Client: The target is a phasin family protein from an unclassified Paraburkholderia.

Target sequence: MSLDTIHESDSATGAAFACAVELIAAFEKTTALNLQALAAWLRGQHTVMDAMLSASSLAEVIELESLHRQATTRKVYAYWRRVEEIAVETCIGLLVPIPEAFGTIPGIVGGGD

Starting minibinder: HEEEEEEEESEEEEEEEELEEVEEKLEELKEINREFAAKLKAILREGNARFSALPPGASDEAKEEILEEVAEQLEAETKVHERRVSQV

Here is the predicted structure of the unmutated complex.
């Protein structure tokens, strides 16, 4: 039995623990993002509703709608940018544990790389 | 009319306080989830440390016992977390 075989088996278990930790981190980041986005959306809706109820002219309502659309668009872009960042951070964090976990077991996923 | 203005101010303050209460609950949920993730990661890291500390040639039963204990700890924390979330 080679020393490499023994180390690779222990390394695979350690890689599995590291992968689980990374996935839990991704879950927490995503949940925090969604709660923050919900809070921001609720505050934005409340602000626009109050402003619309206080509007004194049609021109003012049109301007408020335009500003609300712009703010909403920026929030949507910021949300998806953060989603992409979390995905990249997770993929980078998995680059080490996944290869180590499967480096000694060929063909675990047939057809996959 | 001052009475009408005071009632409108009071209603506006009440609406703002209600929104602030919702915002506080969402922030509390965020903190509860952050704490949950930290506890789960600590359980996994401790489990990995125990697994790595096993002597060479440790039995499959010794390895399985560690993994079972980790699974039980993860389940227990999940039940605590579910209760914390339900109380918000």
């Amino acid at each position: 039995m080679s020393l490499d075989t023994i180390h690779e088996s222990d390394s695979a278990t350690g890689a599995a623990f590291a992968c689980a930790v990374e996935l839990i981190a991704a879950f927490e980041k995503t949940t925090a993002l969604n709660l923050q986005a919900l809070a921001a959306w609720l505050r934005g809706q409340h602000t626009v509703m109050d402003a619309m109820l206080s509007a004194s002219s049609l021109a003012e309502v049109i301007e408020l709608e335009s500003l609300h659309r712009q703010a909403t668009t920026r929030k949507v872009y910021a949300y998806w940018r953060r989603v992409e960042e979390i995905a990249v951070e997770t993929c980078i964090g998995l680059l080490v544990p996944i290869p180590e976990a499967f480096g000694t077991i060929p063909g675990i996923v047939g057809g996959g790389d | 009319h001052e009475e009408e203005e005071e009632e409108e101010e009071s209603e506006e303050e009440e609406e703002e306080e209600e929104l602030e209460e919702v915002e506080e609950k969402l922030e509390e949920l965020k903190e509860i989830n952050r704490e949950f993730a930290a506890k789960l990661k600590a359980i996994l890291r401790e489990g990995n440390a125990r697994f790595s500390a096993l002597p060479p040639g440790a039995s499959d039963e010794a390895k399985e016992e560690i993994l079972e204990e980790v699974a039980e700890q993860l389940e227990a924390e999940t039940k605590v977390h579910e209760r914390r979330v339900s109380q918000v």

Consultant: Every structure and binding outcome here is predicted rather than measured.

Client: Does changing the binder with R34G and N48D improve binding?

Consultant: No, predicted binding gets worse. On the binder's first helix, Arg34 rests against the target's Glu28, which Gly34 hardly reaches, while Asp48 keeps the contact with target Phe17. Glycine may weaken the helix, and a charge may sit poorly beside an aromatic ring, but the effects can't be separated.

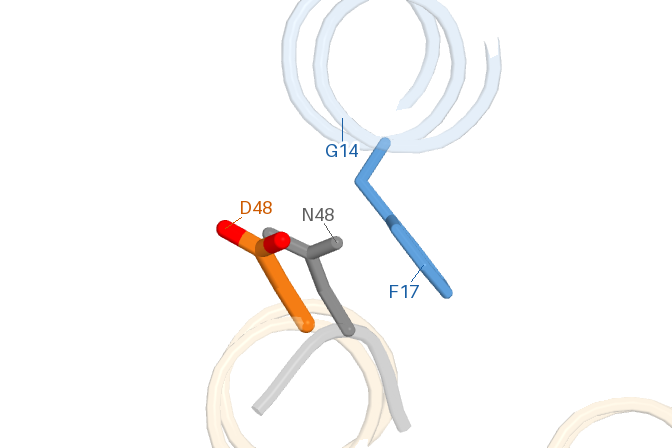
N48D near target Gly14 and Phe17, with the old side chain gray, the new orange and target residues blue. Here and below, any dashes link polar atoms that lie close in one sampled model; the text counts only contacts that most of the models share.

Client: Would V22Q tighten or loosen the grip on the target?

Consultant: Loosen it sharply, in the prediction. Binder Val22 only grazes target Leu42, yet with glutamine no reliable complex emerges. So slight a contact doesn't explain the loss.

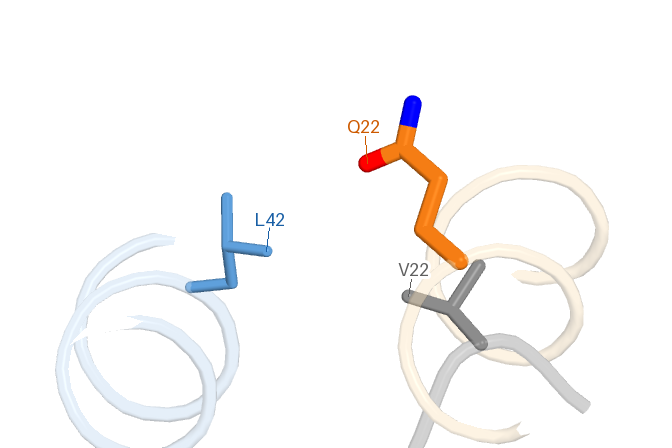
V22Q beside target Leu42.

Client: If N33V, R34F and T78A went in, would the complex be more or less stable?

Consultant: Far less stable, as modelled, with no dependable placement. In the parent, still the starting binder, Asn33 and Arg34 meet target Thr31 and Glu28, while Thr78, on the second helix, has no lasting contact. Greasy replacements may suit those polar partners poorly.

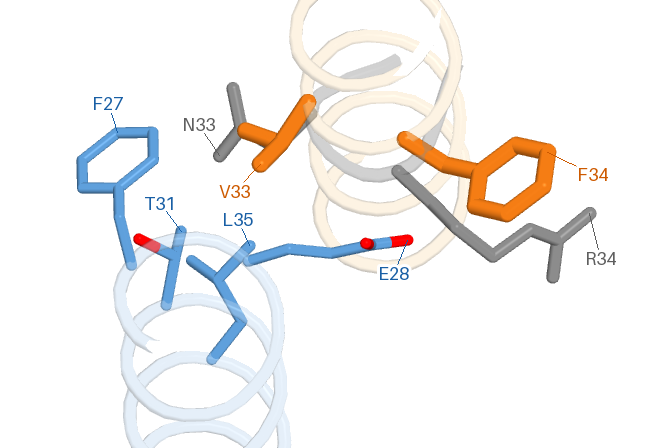
N33V and R34F near target Phe27, Glu28 and Thr31.

Client: Do L19I and L29P improve binding?

Consultant: No, predicted binding is much worse, and the docking becomes uncertain. The parent's Leu19 nestles against target Leu42, Arg43 and His46, and its Leu29 against target Leu35. Proline probably disrupts the first helix, though isoleucine's different branching could also hurt.

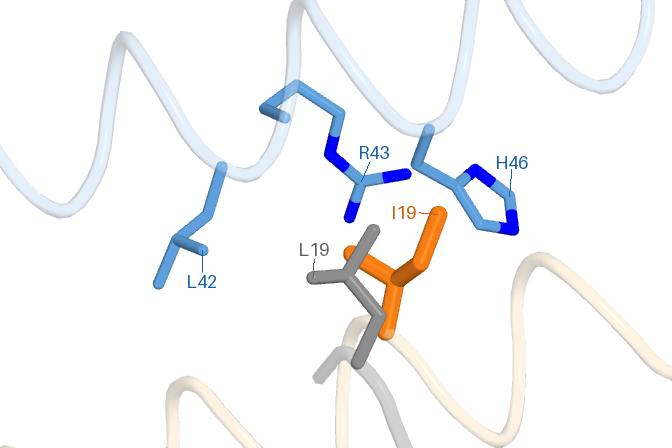
L19I overlaid on the parent's pose, by target Leu42, Arg43 and His46.

Client: Would L40F, G47N and F51Y tighten or loosen the grip?

Consultant: Neither, the predictions suggest, so the parent stays. Binder position 40 still meets target Ile24, and 47 still skims target Phe17. Binder Tyr51 reaches target Asp10 as well as Thr13, and binder Val70 picks up Phe17, without net benefit.

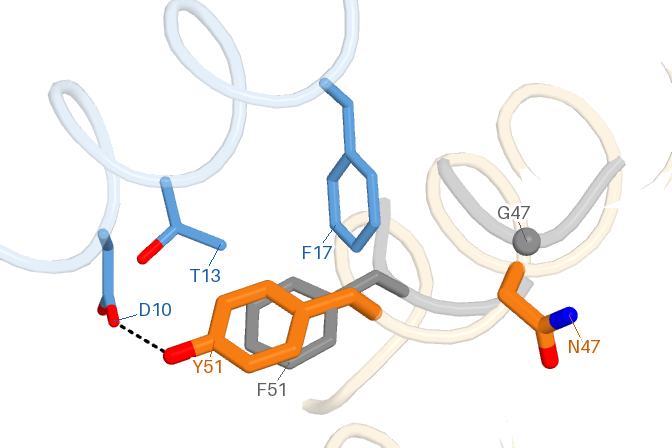
F51Y and G47N near target Asp10, Thr13 and Phe17.

Client: With E16R and R45Q, is the complex more or less stable?

Consultant: Much less stable, by prediction. Binder Glu16 forms a salt bridge with target Arg43, whereas Arg16 merely brushes target His46. Binder positions 45 and 34 also let go of target Val21 and Glu28, although binder Lys41 gains target Ala25. Reversing the charge beside Arg43 is a plausible cause, but isn't tested alone.

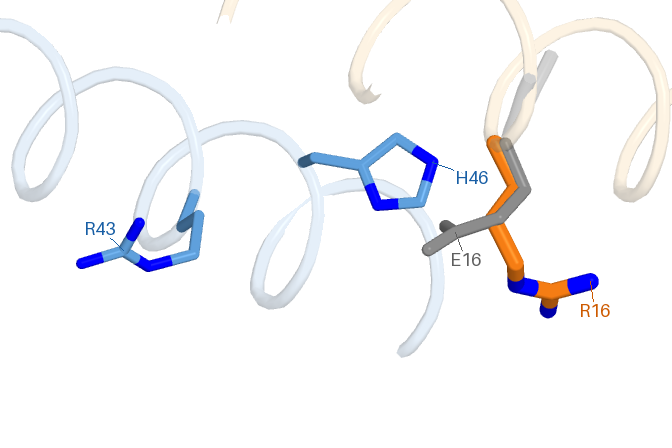
E16R beside target Arg43 and His46.

Client: Do R34Y, L44I and G47M improve binding?

Consultant: No, computed binding falls steeply, leaving no convincing arrangement. The parent's Leu44 fits against target Phe17, Ala20 and Val21, with its Gly47 nearby and its Arg34 on target Glu28. New branching and bulk might crowd these spots.

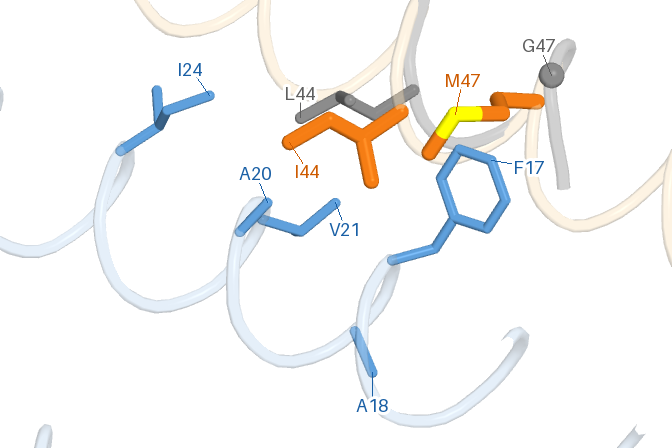
L44I and G47M overlaid on the parent's pose, by target Phe17, Ala20 and Val21.

Client: Would E15A, N48H and F51H tighten or loosen the grip?

Consultant: Tighten it, as predicted, and this becomes the parent. Binder Glu15 sits near the target's Asp50, so alanine, which just grazes target His46, probably relieves repulsion. Binder His48 adds target Gly14 to the existing Phe17 contact, and His51 stays on target Thr13. The credit belongs to the group.

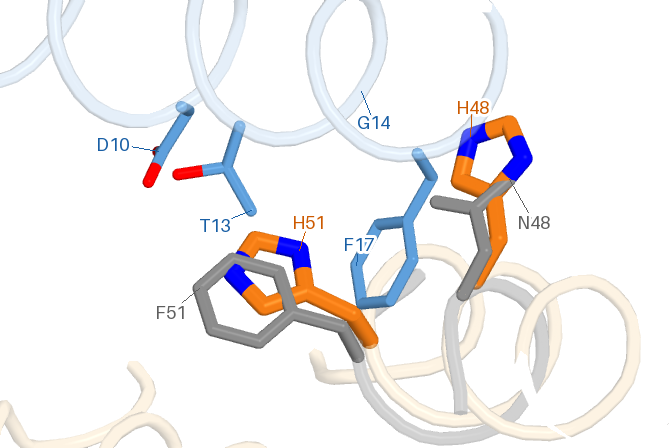
F51H and N48H near target Thr13, Gly14 and Phe17.

Client: If L19Q, L26Y and L67I went in, would the complex be more or less stable?

Consultant: Far less stable, with no trustworthy modelled fit. These binder leucines all touch nonpolar target residues: Leu19 meets Leu42, Leu26 meets Leu38 and Ala39, and second-helix Leu67 meets Phe17. Altering their polarity and shape together probably spoils that packing.

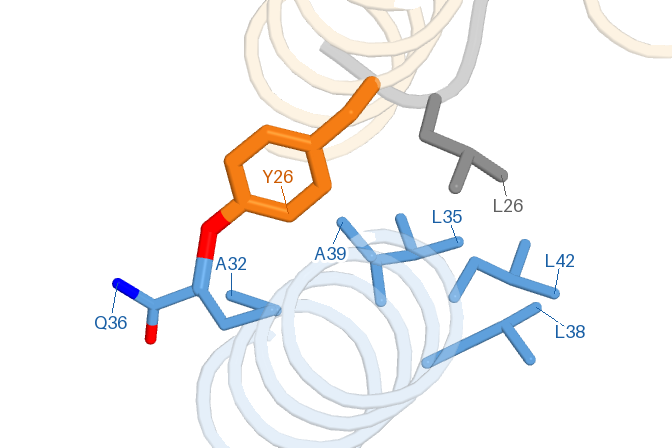
L26Y near target Leu35, Leu38 and Ala39.

Client: Does H51Y alone improve binding?

Consultant: Yes, predicted binding improves, and the change is kept. Binder His51 lies against target Thr13, while tyrosine also reaches target Asp10. Its longer, hydroxyl-tipped ring seems to suit that polar pair. The earlier neutral step with Tyr51 replaced phenylalanine and included other changes, so it is a different comparison.

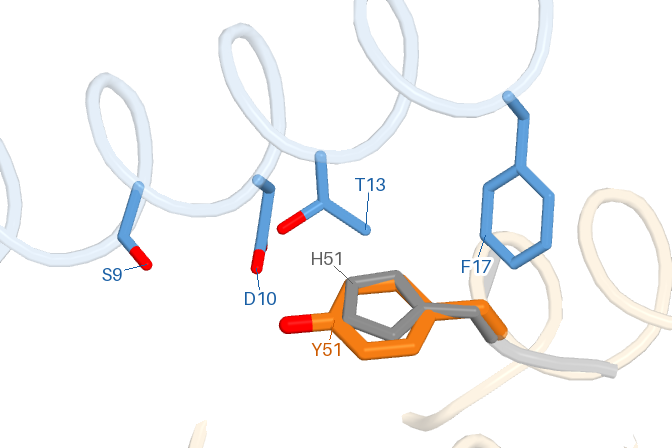
H51Y beside target Asp10 and Thr13.

Client: Would F36Y and L40Y tighten or loosen the grip?

Consultant: Tighten it, according to the prediction, and both carry forward. Binder position 36 now covers target Ile24 as well as Phe27, and 40 stays on Ile24. Binder Asn33 gains contact with Phe27 and a hydrogen bond to target Thr31, while binder Arg45 leaves target Val21. The rings may cover this hydrophobic patch more fully.

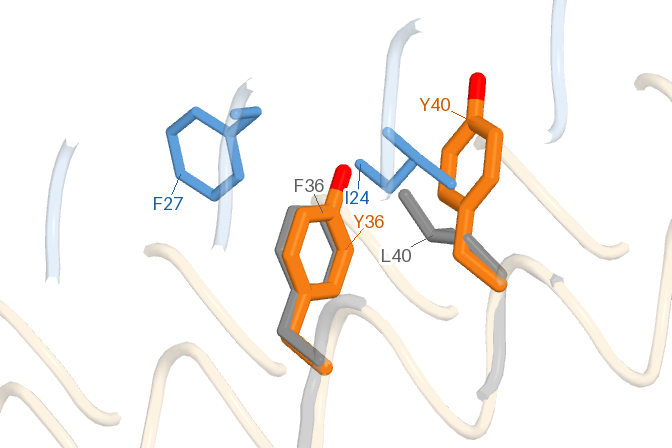
F36Y and L40Y by target Ile24 and Phe27, with the old binder overlaid on the new pose.

Client: With L44K, is the complex more or less stable?

Consultant: Much less stable, as computed. Binder Leu44 occupies the patch formed by target Phe17, Ala20 and Val21, and with lysine the binder finds no settled position. Burying a charge there is probably too costly.

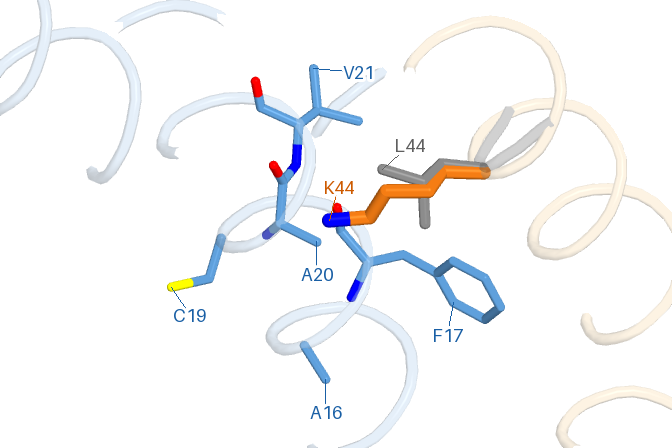
L44K overlaid on the parent's pose, by target Phe17, Ala20 and Val21.

Client: Do E20F and K30M improve binding?

Consultant: No, they make predicted binding worse. Binder position 20 scarcely meets target Arg43 either way. Binder Met30 adds target Ala32 and Gln36 to lysine's Leu35 contact, while binder Asn33 loses its hydrogen bond. Removing an acid near Arg43 might matter, but the contacts give no clear explanation.

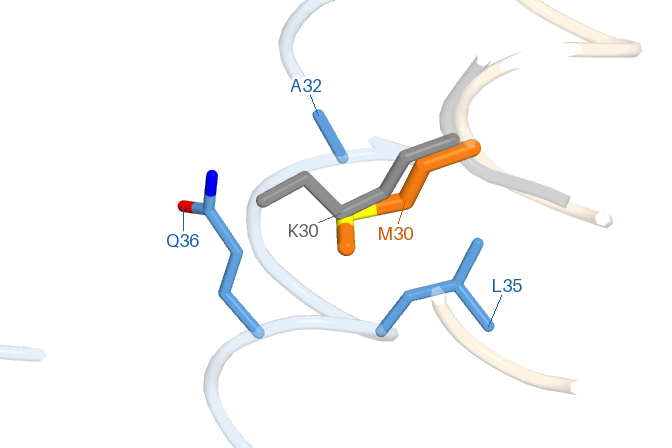
K30M near target Ala32, Leu35 and Gln36.

Client: Would N33L and L67E tighten or loosen the grip?

Consultant: Loosen it, in the model. Binder Leu33 touches target Phe27, Glu28, Thr31 and Ala32 but cannot make asparagine's hydrogen bond. Binder Glu67 gives up leucine's hold on target Phe17, and binder Tyr36 slips off Phe27. Lost packing on those rings may outweigh the new contacts.

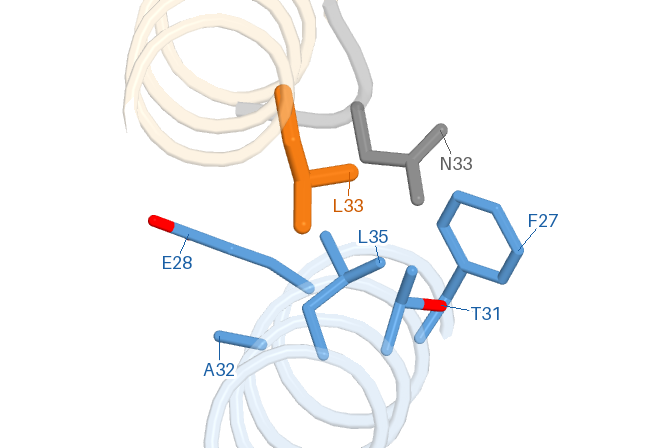
N33L among target Phe27, Glu28, Thr31 and Ala32.

Client: If K41Q went in, would the complex be more or less stable?

Consultant: About equally stable, by prediction, so the parent keeps lysine. Both side chains lie across target Val21 and Ile24, suggesting that the carbon stem matters more than the charge.

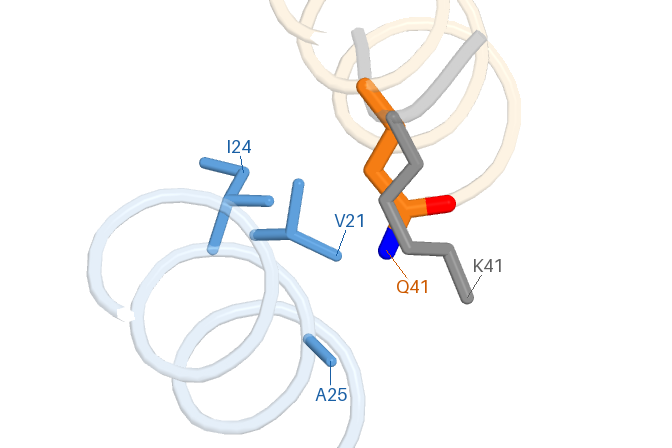
K41Q beside target Val21, Ile24 and Ala25.

Client: Does Y40Q improve binding?

Consultant: No, it's predicted to be roughly neutral and isn't kept. Binder Gln40 still meets target Ile24, so a ring seems optional. Binder Arg45 and Tyr51 gain target Val21 and Phe17, while binder Leu29 loses target Leu35. Binder Asn33 leaves target Phe27 and touches Thr31 without the hydrogen bond, suggesting that bond is dispensable.

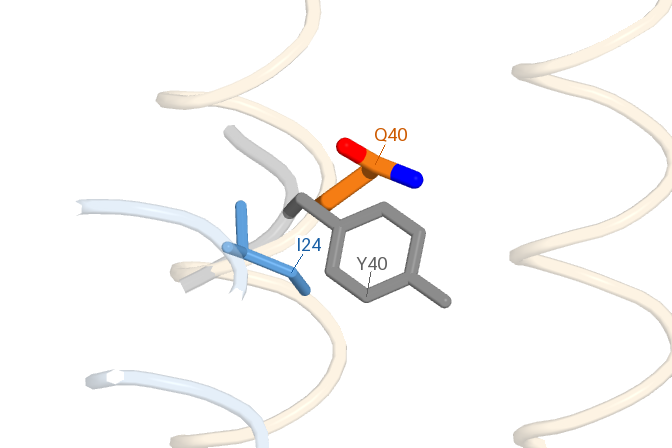
Y40Q beside target Ile24.

Client: Which design comes out best?

Consultant: The one carrying E15A, F36Y, L40Y, N48H and F51Y, predicted to bind far better than the start, with a confidently modelled interface.

Final sequence: HEEEEEEEESEEEEAEEELEEVEEKLEELKEINREYAAKYKAILREGHARYSALPPGASDEAKEEILEEVAEQLEAETKVHERRVSQV

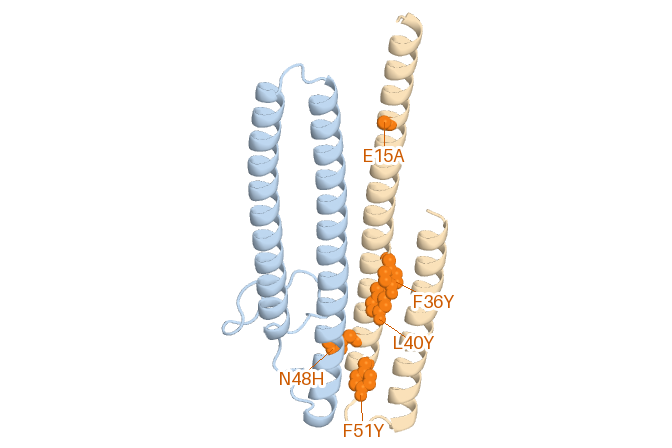
The final complex, with the target pale blue, the binder pale orange and side chains that differ from the start as orange spheres.

Client: What does this target want from a binder?

Consultant: The predictions favor a long helix with a hydrophobic stripe and polar partners at either end. Binder leucines 19, 26 and 29 cover the target from Leu35 to His46, while binder Leu44 and second-helix Leu67 meet target Phe17. Binder Tyr36 spans target Ile24 and Phe27, and binder positions 40 and 41 each tolerate glutamine.

At one end, they favor binder Glu16 and Glu23 pairing with target Arg43, and an uncharged residue at 15 near target Asp50. At the other, binder His48 rests on target Gly14 and Phe17, binder Tyr51 hydrogen-bonds to target Asp10 and Thr13, and binder Lys63 forms a salt bridge with Asp10.

The clearest things to avoid in the binder are lysine at 44 and glutamine at 22. Grouped changes also argue, less directly, against a positive charge at 16, proline or glycine in the middle of the binding helix, and polar replacements for leucines 19, 26 and 67.